The surface this binder covers is mostly helical, with many acidic side chains set among a few nonpolar and basic ones. It belongs to a DUF3969 family protein from Lachnospiraceae, and the binder is a nanobody, numbered sequentially along its chain. All structures and outcomes here are computed, and none is measured.

Target: MLLNKREGKNMKIEQVNFRKKSSDEKILLLMIVGALTALRERKVSVDEMSYFLFHPGMISKLKQKHCRKEILRIVREGCELEDIEDLVPEALPEAVDELYRRAMKLLGEMEEEKRHVWVKIKK

Starting design: QVQLVESGGGLVQAGGSLRLSCTASGYTSGITMMAWYRQAPGKERELVAAIRRRGRTFYADSVKGRFTISRDNTKNTVSLQMDSLKPEDTAVYYCNAEPLNILSLIFEDFWGQGTQVTVSS

The predicted pose of the binder on its target:
Amino acid sequence: MLLNKREGKNMKIEQVNFRKKSSDEKILLLMIVGALTALRERKVSVDEMSYFLFHPGMISKLKQKHCRKEILRIVREGCELEDIEDLVPEALPEAVDELYRRAMKLLGEMEEEKRHVWVKIKK
Amino acid sequence: QVQLVESGGGLVQAGGSLRLSCTASGYTSGITMMAWYRQAPGKERELVAAIRRRGRTFYADSVKGRFTISRDNTKNTVSLQMDSLKPEDTAVYYCNAEPLNILSLIFEDFWGQGTQVTVSS
């Protein structure tokens, strides 16, 4: 699910959180907002974000972890951004914007994480 | 408004091969992803393989290296080449097509009727 992986990379980001599903979902939402912001600002391509986050493998994994439906829907619709780019390119900015607003609204509705460290960087 | 017609199922010995095919007809211009799902008796329907319009593919871990999905956007056909078949691949296989959801009033995927694949040991 997360960017951090278990393959001995020189630097990786790991979620060190065994306590609450909501913290995992908040980290995911922050990643989604980051991706959508980068798309809106044209700093990354739709294709790159489809490889990174908006793909069927992510949906399958999030279903397996019983992620809340609102987040699943955002990810599923994010998977459609490449199709919008191909079929209705003039609609792409609004589609990105709409997903961004929904992700931000949901993030704002979540309880504040009271832990001091969510993510650690391993050497 | 979209009909999916599957073919290619049947009975095969373990280690054998089958090729499933599915053709979409009707108003197909809004189809984004096409996929194969399967459902074995007593189990939930699971994604087997999916292919997006740009050709990116996704496979369940259980079928990687043995199954190959391909798509012809001109003919709106998706195929699943299934090699090195195992008894645990026995299931009803369903073709699935997703409409463009984010700009559409259509909220449901399109499904074929299913085709039986039986792998004997």
């Amino acid at each position: 699910m997360l960017l951090n992986k278990r393959e001995g990379k020189n630097m990786k980001i790991e979620q060190v959180n065994f306590r609450k599903k909501s913290s995992d979902e908040k980290i995911l939402l922050l990643m989604i907002v980051g991706a959508l912001t980068a798309l809106r600002e044209r700093k990354v391509s739709v294709d790159e974000m489809s490889y990174f986050l908006f793909h069927p493998g992510m949906i399958s994994k999030l279903k397996q972890k019983h992620c809340r439906k609102e987040i699943l829907r955002i990810v599923r619709e994010g998977c459609e951004l490449e199709d919008i780019e191909d079929l209705v390119p003039e609609a792409l900015p609004e589609a990105v914007d709409e997903l961004y607003r929904r992700a931000m609204k949901l993030l704002g509705e979540m309880e504040e994480e009271k832990r001091h460290v969510w993510v650690k960087i391993k050497k | 408004q979209v009909q999916l017609v599957e073919s290619g199922g049947g009975l095969v010995q373990a280690g054998g091969s089958l090729r499933l095919s599915c053709t979409a007809s009707g108003y197909t211009s809004g189809i984004t992803m096409m996929a194969w799902y399967r459902q074995a008796p007593g189990k939930e329907r699971e994604l087997v393989a999916a292919i997006r319009r740009r050709g990116r593919t996704f496979y369940a871990d259980s079928v990687k290296g043995r199954f190959t999905i391909s798509r012809d956007n001109t003919k709106n056909t998706v195929s699943l080449q299934m090699d090195s078949l195992k008894p645990e691949d026995t299931a009803v296989y369903y073709c699935n097509a997703e409409p463009l959801n984010i700009l559409s009033l259509i909220f449901e995927d399109f499904w074929g009727q299913g085709t039986q694949v039986t792998v004997s040991s």

Each variant is made from the reference, the best design so far.

Problem. How does R54A with R56L compare with the reference in predicted affinity?

Solution. It falls far short. In CDR2, Arg54 forms salt bridges with target Asp47, Glu85 and Asp86, while Arg56 pairs with Asp47 and rests against Tyr51. Alanine and leucine offer these acids no charge, which may be why the variant has no reliable placement.

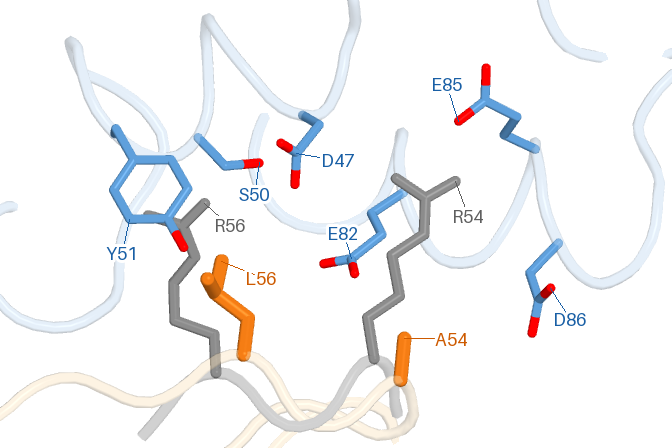
R54A and R56L near target Asp47, Tyr51, Glu85 and Asp86, with old side chains gray, new ones orange and target residues blue. In every panel, a dashed line is a polar contact in that particular model; a bond that most other predictions lack is treated as absent in the text.

Problem. Will T32R with R53H let the binder engage the target more strongly?

Solution. No, the prediction is much weaker binding. Thr32 in CDR1 lies against target Asp83, and Arg53 in CDR2 against target Leu87. An arginine beside an aspartate looks attractive, but no dependable pose emerges. The larger residue may not fit, or histidine may poorly replace Arg53's long chain.

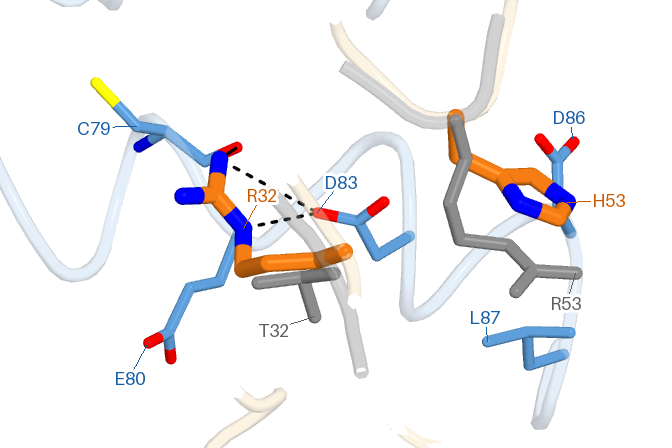
T32R and R53H near target Asp83 and Leu87.

Problem. Report the expected binding outcome of T32Y with R52Q.

Solution. Likely severely impaired, with an uncertain pose. Arg52 in CDR2 bridges to target Glu82 and Asp83 and hydrogen-bonds to the Cys79 backbone. Glutamine can donate hydrogen bonds but lacks the charge, and tyrosine may crowd Thr32's spot beside target Asp83.

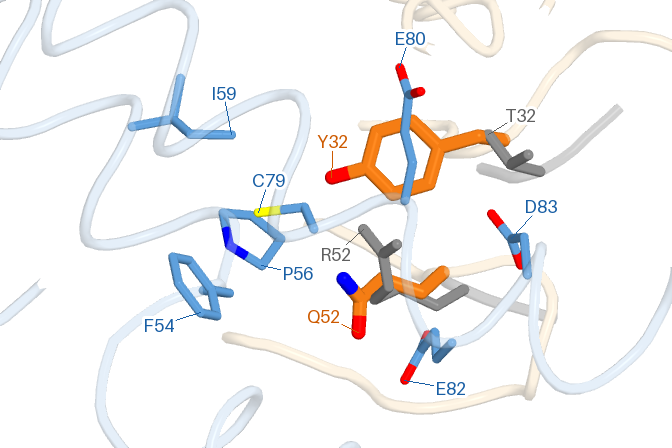
T32Y and R52Q near target Cys79, Glu82 and Asp83.

Problem. What is the expected binding outcome of T32K with L100D?

Solution. Probably greatly diminished binding, and the complex is poorly defined. Leu100 in CDR3 leans on target Glu80, where aspartate could be repelled. Lysine also enlarges binder position 32 beside target Asp83, so either edit could be responsible.

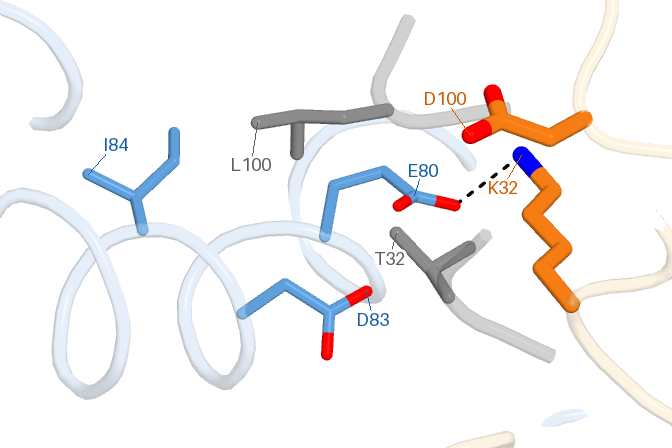
T32K and L100D near target Glu80, Asp83 and Ile84.

Problem. How does S29K with R53I compare in predicted affinity?

Solution. It lands far below the reference, without a trustworthy pose. Ser29 in CDR1 only grazes target Leu87, which Arg53 lies against. Isoleucine would seem a good partner for leucine, so these contacts do not explain the loss.

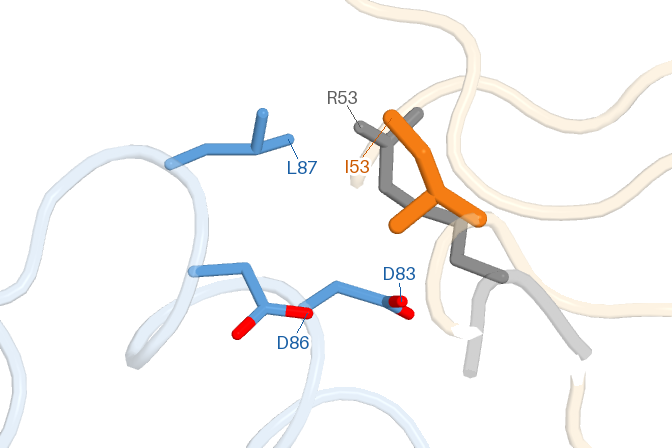
R53I near target Asp86 and Leu87.

Problem. Will N101D with I102T strengthen binding?

Solution. No, predicted binding is about as strong, and the reference stays. In CDR3, position 101 loses its backbone hydrogen bond to target Glu80, and position 102 moves from target Ala95 to Val88. The binder resettles: Met33 leaves target Pro56 and Leu100 trades Glu80 for Leu87, while Leu105 meets target Val88 and Phe107 meets Glu80. Gains and losses appear to balance.

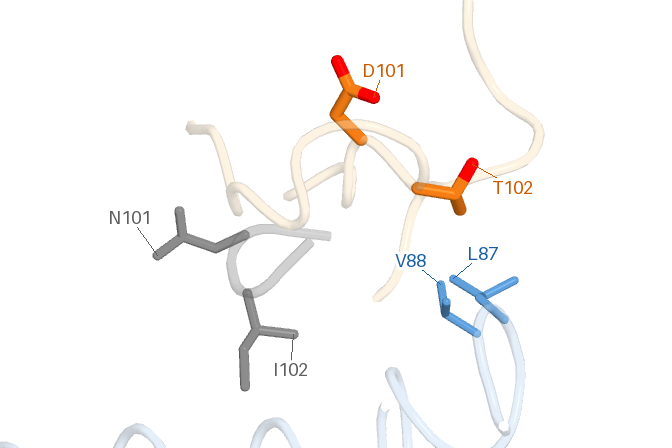
N101D and I102T near target Leu87 and Val88, with the old binder laid onto the new pose.

Problem. Report the expected binding outcome of R56G with F58N.

Solution. Likely impaired, with no convincing placement. Glycine removes the CDR2 side chain that reaches target Asp47 and Tyr51, and asparagine removes the ring covering target Pro56. Aromatic rings stack well on proline, so both losses could matter.

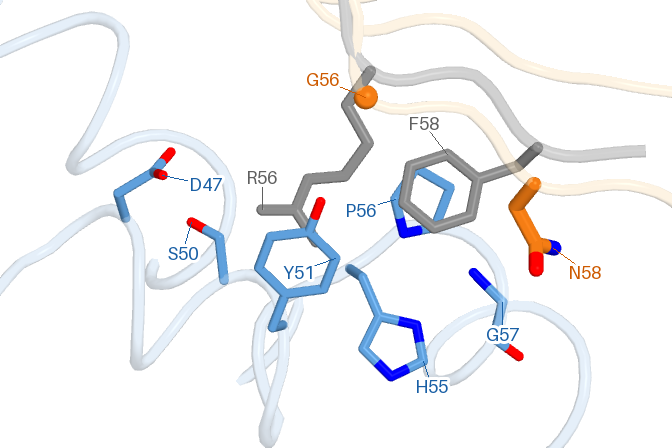
R56G and F58N near target Asp47, Tyr51 and Pro56.

Problem. What is the expected binding outcome of R56P with L100A?

Solution. Probably far weaker binding, and the pose is unresolved. Proline cannot keep Arg56's salt bridge to target Asp47 and may distort CDR2. Alanine offers much less surface than Leu100 lays against target Glu80.

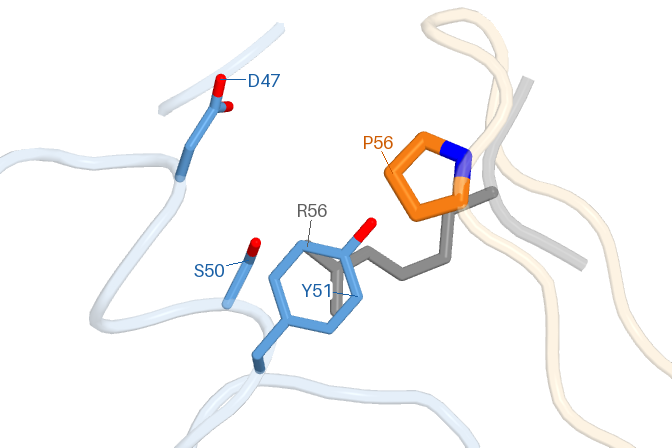
R56P near target Asp47, Ser50 and Tyr51.

Problem. How does R53Y with N101K compare in predicted affinity?

Solution. It falls short of the reference. The new Tyr53 touches target Asp86 as well as Leu87, and Lys101 keeps the backbone hydrogen bond to target Glu80. A salt bridge to target Glu82 passes from binder Arg52 to Arg54. Losing positive charge at position 53 may hurt on this acidic surface, but the contacts give no clear cause.

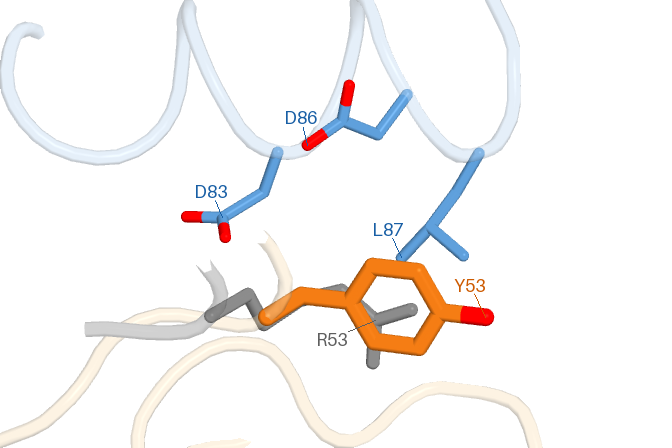
R53Y near target Asp83, Asp86 and Leu87.

Problem. Will R53F with L103R give a stronger hold on the target?

Solution. No, a far weaker one is predicted, with no settled pose. Phenylalanine removes Arg53's charge near target Leu87, while arginine puts a charge where CDR3's Leu103 meets nonpolar target Val88. Either could be costly.

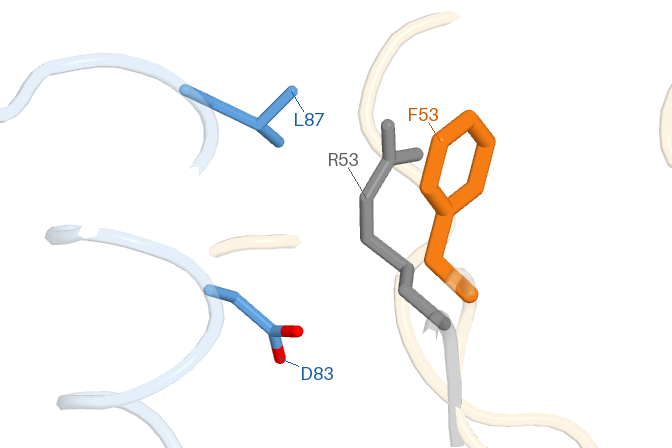
R53F near target Asp83 and Leu87.

Problem. Report the expected binding outcome of L100N with I102N.

Solution. Likely impaired, and the binder's placement is doubtful. Leu100 and Ile102 rest on target Glu80 and Ala95. Two polar amides plausibly leave CDR3 too little nonpolar surface to bury.

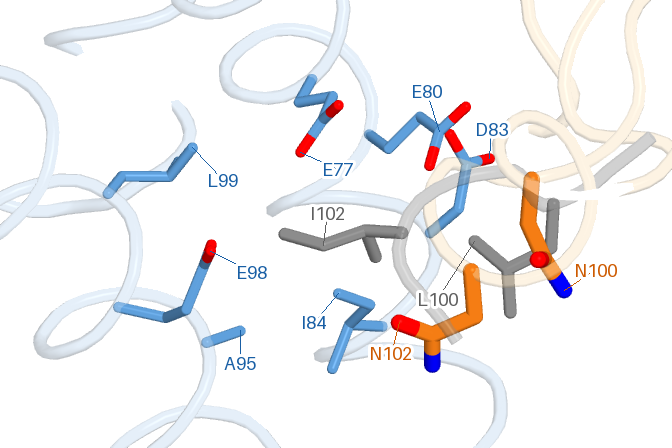
L100N and I102N near target Glu80, Ile84 and Ala95, with the variant laid onto the earlier design's pose.

Problem. What is the expected binding outcome of R52K with E98R?

Solution. Probably improved binding, and both edits are carried forward. Lys52 keeps the hydrogen bond to the target's Cys79 backbone and the salt bridge to Asp83, though it now merely touches Glu82. In CDR3, Arg98 exchanges Glu98's salt bridge with target Arg76 for one with Glu80, despite sitting near Arg76's like charge.

The binder also repositions. Leu100 and Asn101 release target Glu80, Leu100 and Ile102 reach target Leu87 and Val88, and Arg56 hydrogen-bonds to the target's Ser50 backbone. More positive charge and better nonpolar pairing may both help, but neither edit is tested alone.

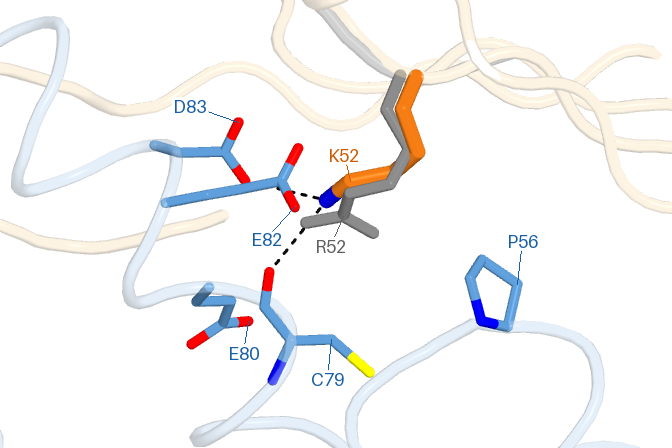
R52K near target Cys79, Glu82 and Asp83.

Problem. How does M33E with F58Y compare with the new reference in predicted affinity?

Solution. It outperforms the reference, and both edits are kept. In CDR1, Met33 only brushes target Pro56, whereas Glu33 forms a salt bridge with target Arg76. In CDR2, Tyr58 preserves the ring contact with target His55 and Pro56. Binder Arg98 now lies against target Arg76, and Arg56 loses its bond to target Ser50. Glu33 may ease the repulsion between the neighboring arginines, though its share cannot be separated from tyrosine's.

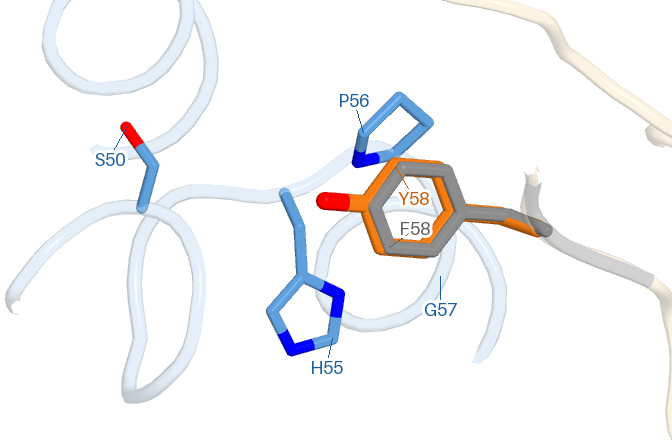
F58Y near target His55 and Pro56.

Problem. Will G30N with S104T tighten binding?

Solution. No, it is predicted to weaken. Neither Gly30 in CDR1 nor Ser104 in CDR3 steadily contacts the target. Asn30 just skims target Leu87, and Thr104 remains unengaged. Binder Arg56 gains a salt bridge to target Glu82, while Arg98 stops resting on target Arg76. The contacts explain little, but CDR1 may need glycine's flexibility.

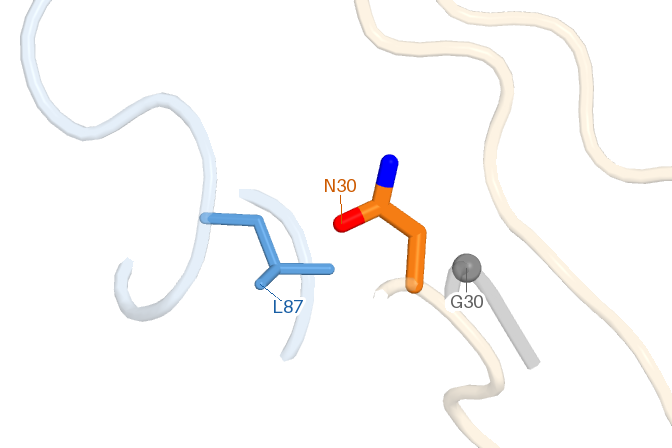
G30N near target Leu87.

Problem. Report the expected binding outcome of R54K with F107K.

Solution. Likely heavily impaired. Arg54 bridges to target Asp47, Glu85 and Asp86 and hydrogen-bonds to the Glu82 backbone, but Lys54 holds only Asp86. In CDR3, Phe107 covers target Glu80, Asp83 and Ile84, whereas Lys107 finds no stable partner. The binder moves, and despite some new contacts, Glu33 and Arg98 lose their salt bridges to target Arg76 and Glu80. Charge alone seems unable to replace arginine's broad, forked tip or phenylalanine's ring.

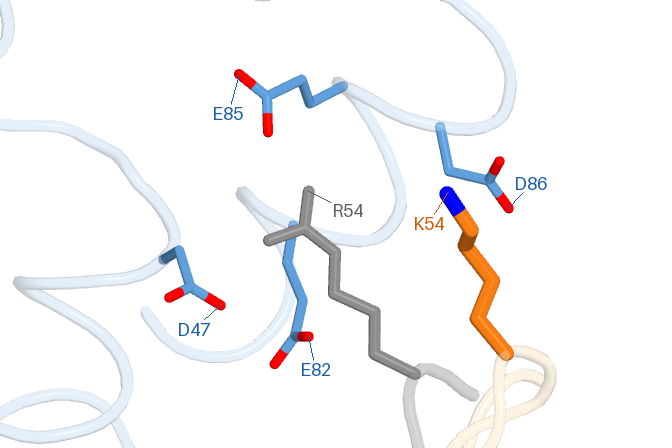
R54K near target Asp47, Glu82, Glu85 and Asp86.

Problem. What is the expected binding outcome of S104T with I106V?

Solution. Probably unchanged binding, so the reference stays. Neither CDR3 position has a lasting target contact before or after these conservative edits. Since S104T is tolerated here, G30N is the likelier cause of the loss when those two are paired.

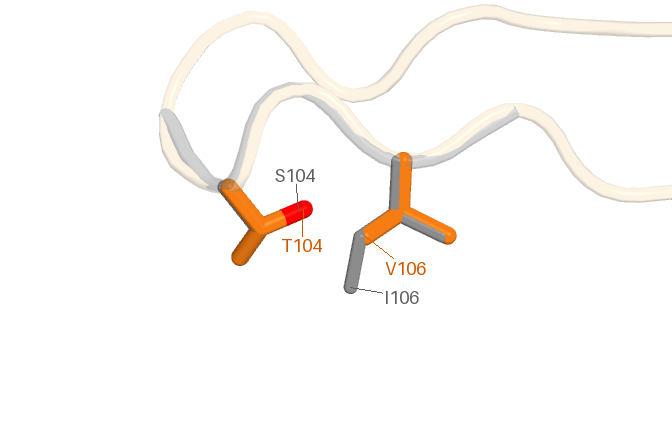
S104T and I106V, with no target residue close enough to be drawn.

The best design overall carries M33E, R52K, F58Y and E98R. It is predicted to bind far better than the start, with moderate confidence in the modelled interface.

Final design: QVQLVESGGGLVQAGGSLRLSCTASGYTSGITEMAWYRQAPGKERELVAAIKRRGRTYYADSVKGRFTISRDNTKNTVSLQMDSLKPEDTAVYYCNARPLNILSLIFEDFWGQGTQVTVSS

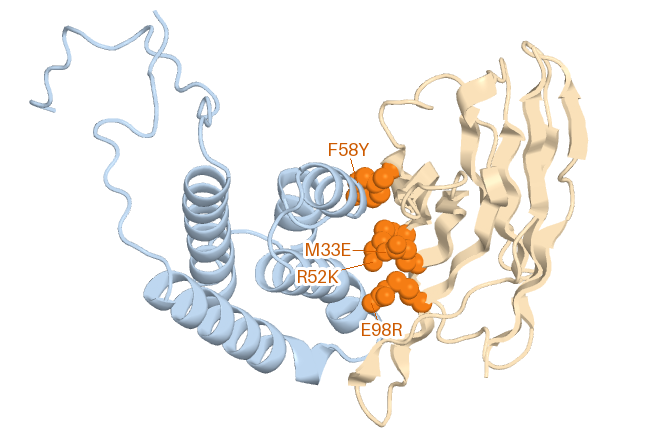
The whole final complex, with the target pale blue, the binder pale orange and side chains that differ from the start as orange spheres.

The predictions favor positive charge along the target's acids: binder Arg54 for Asp47, Glu85 and Asp86, Arg56 for Asp47, Lys52 for Asp83, and Arg98 for Glu80. The target's Arg76 suits an acidic partner, here binder Glu33.

They also favor an aromatic ring at binder position 58 over target His55 and Pro56, with the binder's framework Leu47 and CDR2 Ala50 also meeting that proline. CDR3 does best with nonpolar side chains: Leu100, Ile102, Leu105 and Phe107 cover target Ile84, Leu87, Val88 and Ala91, although threonine at 102 is tolerated in one variant.

Because edits come in pairs, the cautions are inferences. The predictions weigh against enlarging binder Thr32, replacing Gly30, Arg53, Arg54 or Arg56, removing the charge at position 52, shrinking Leu100, and putting charges in place of CDR3's nonpolar residues.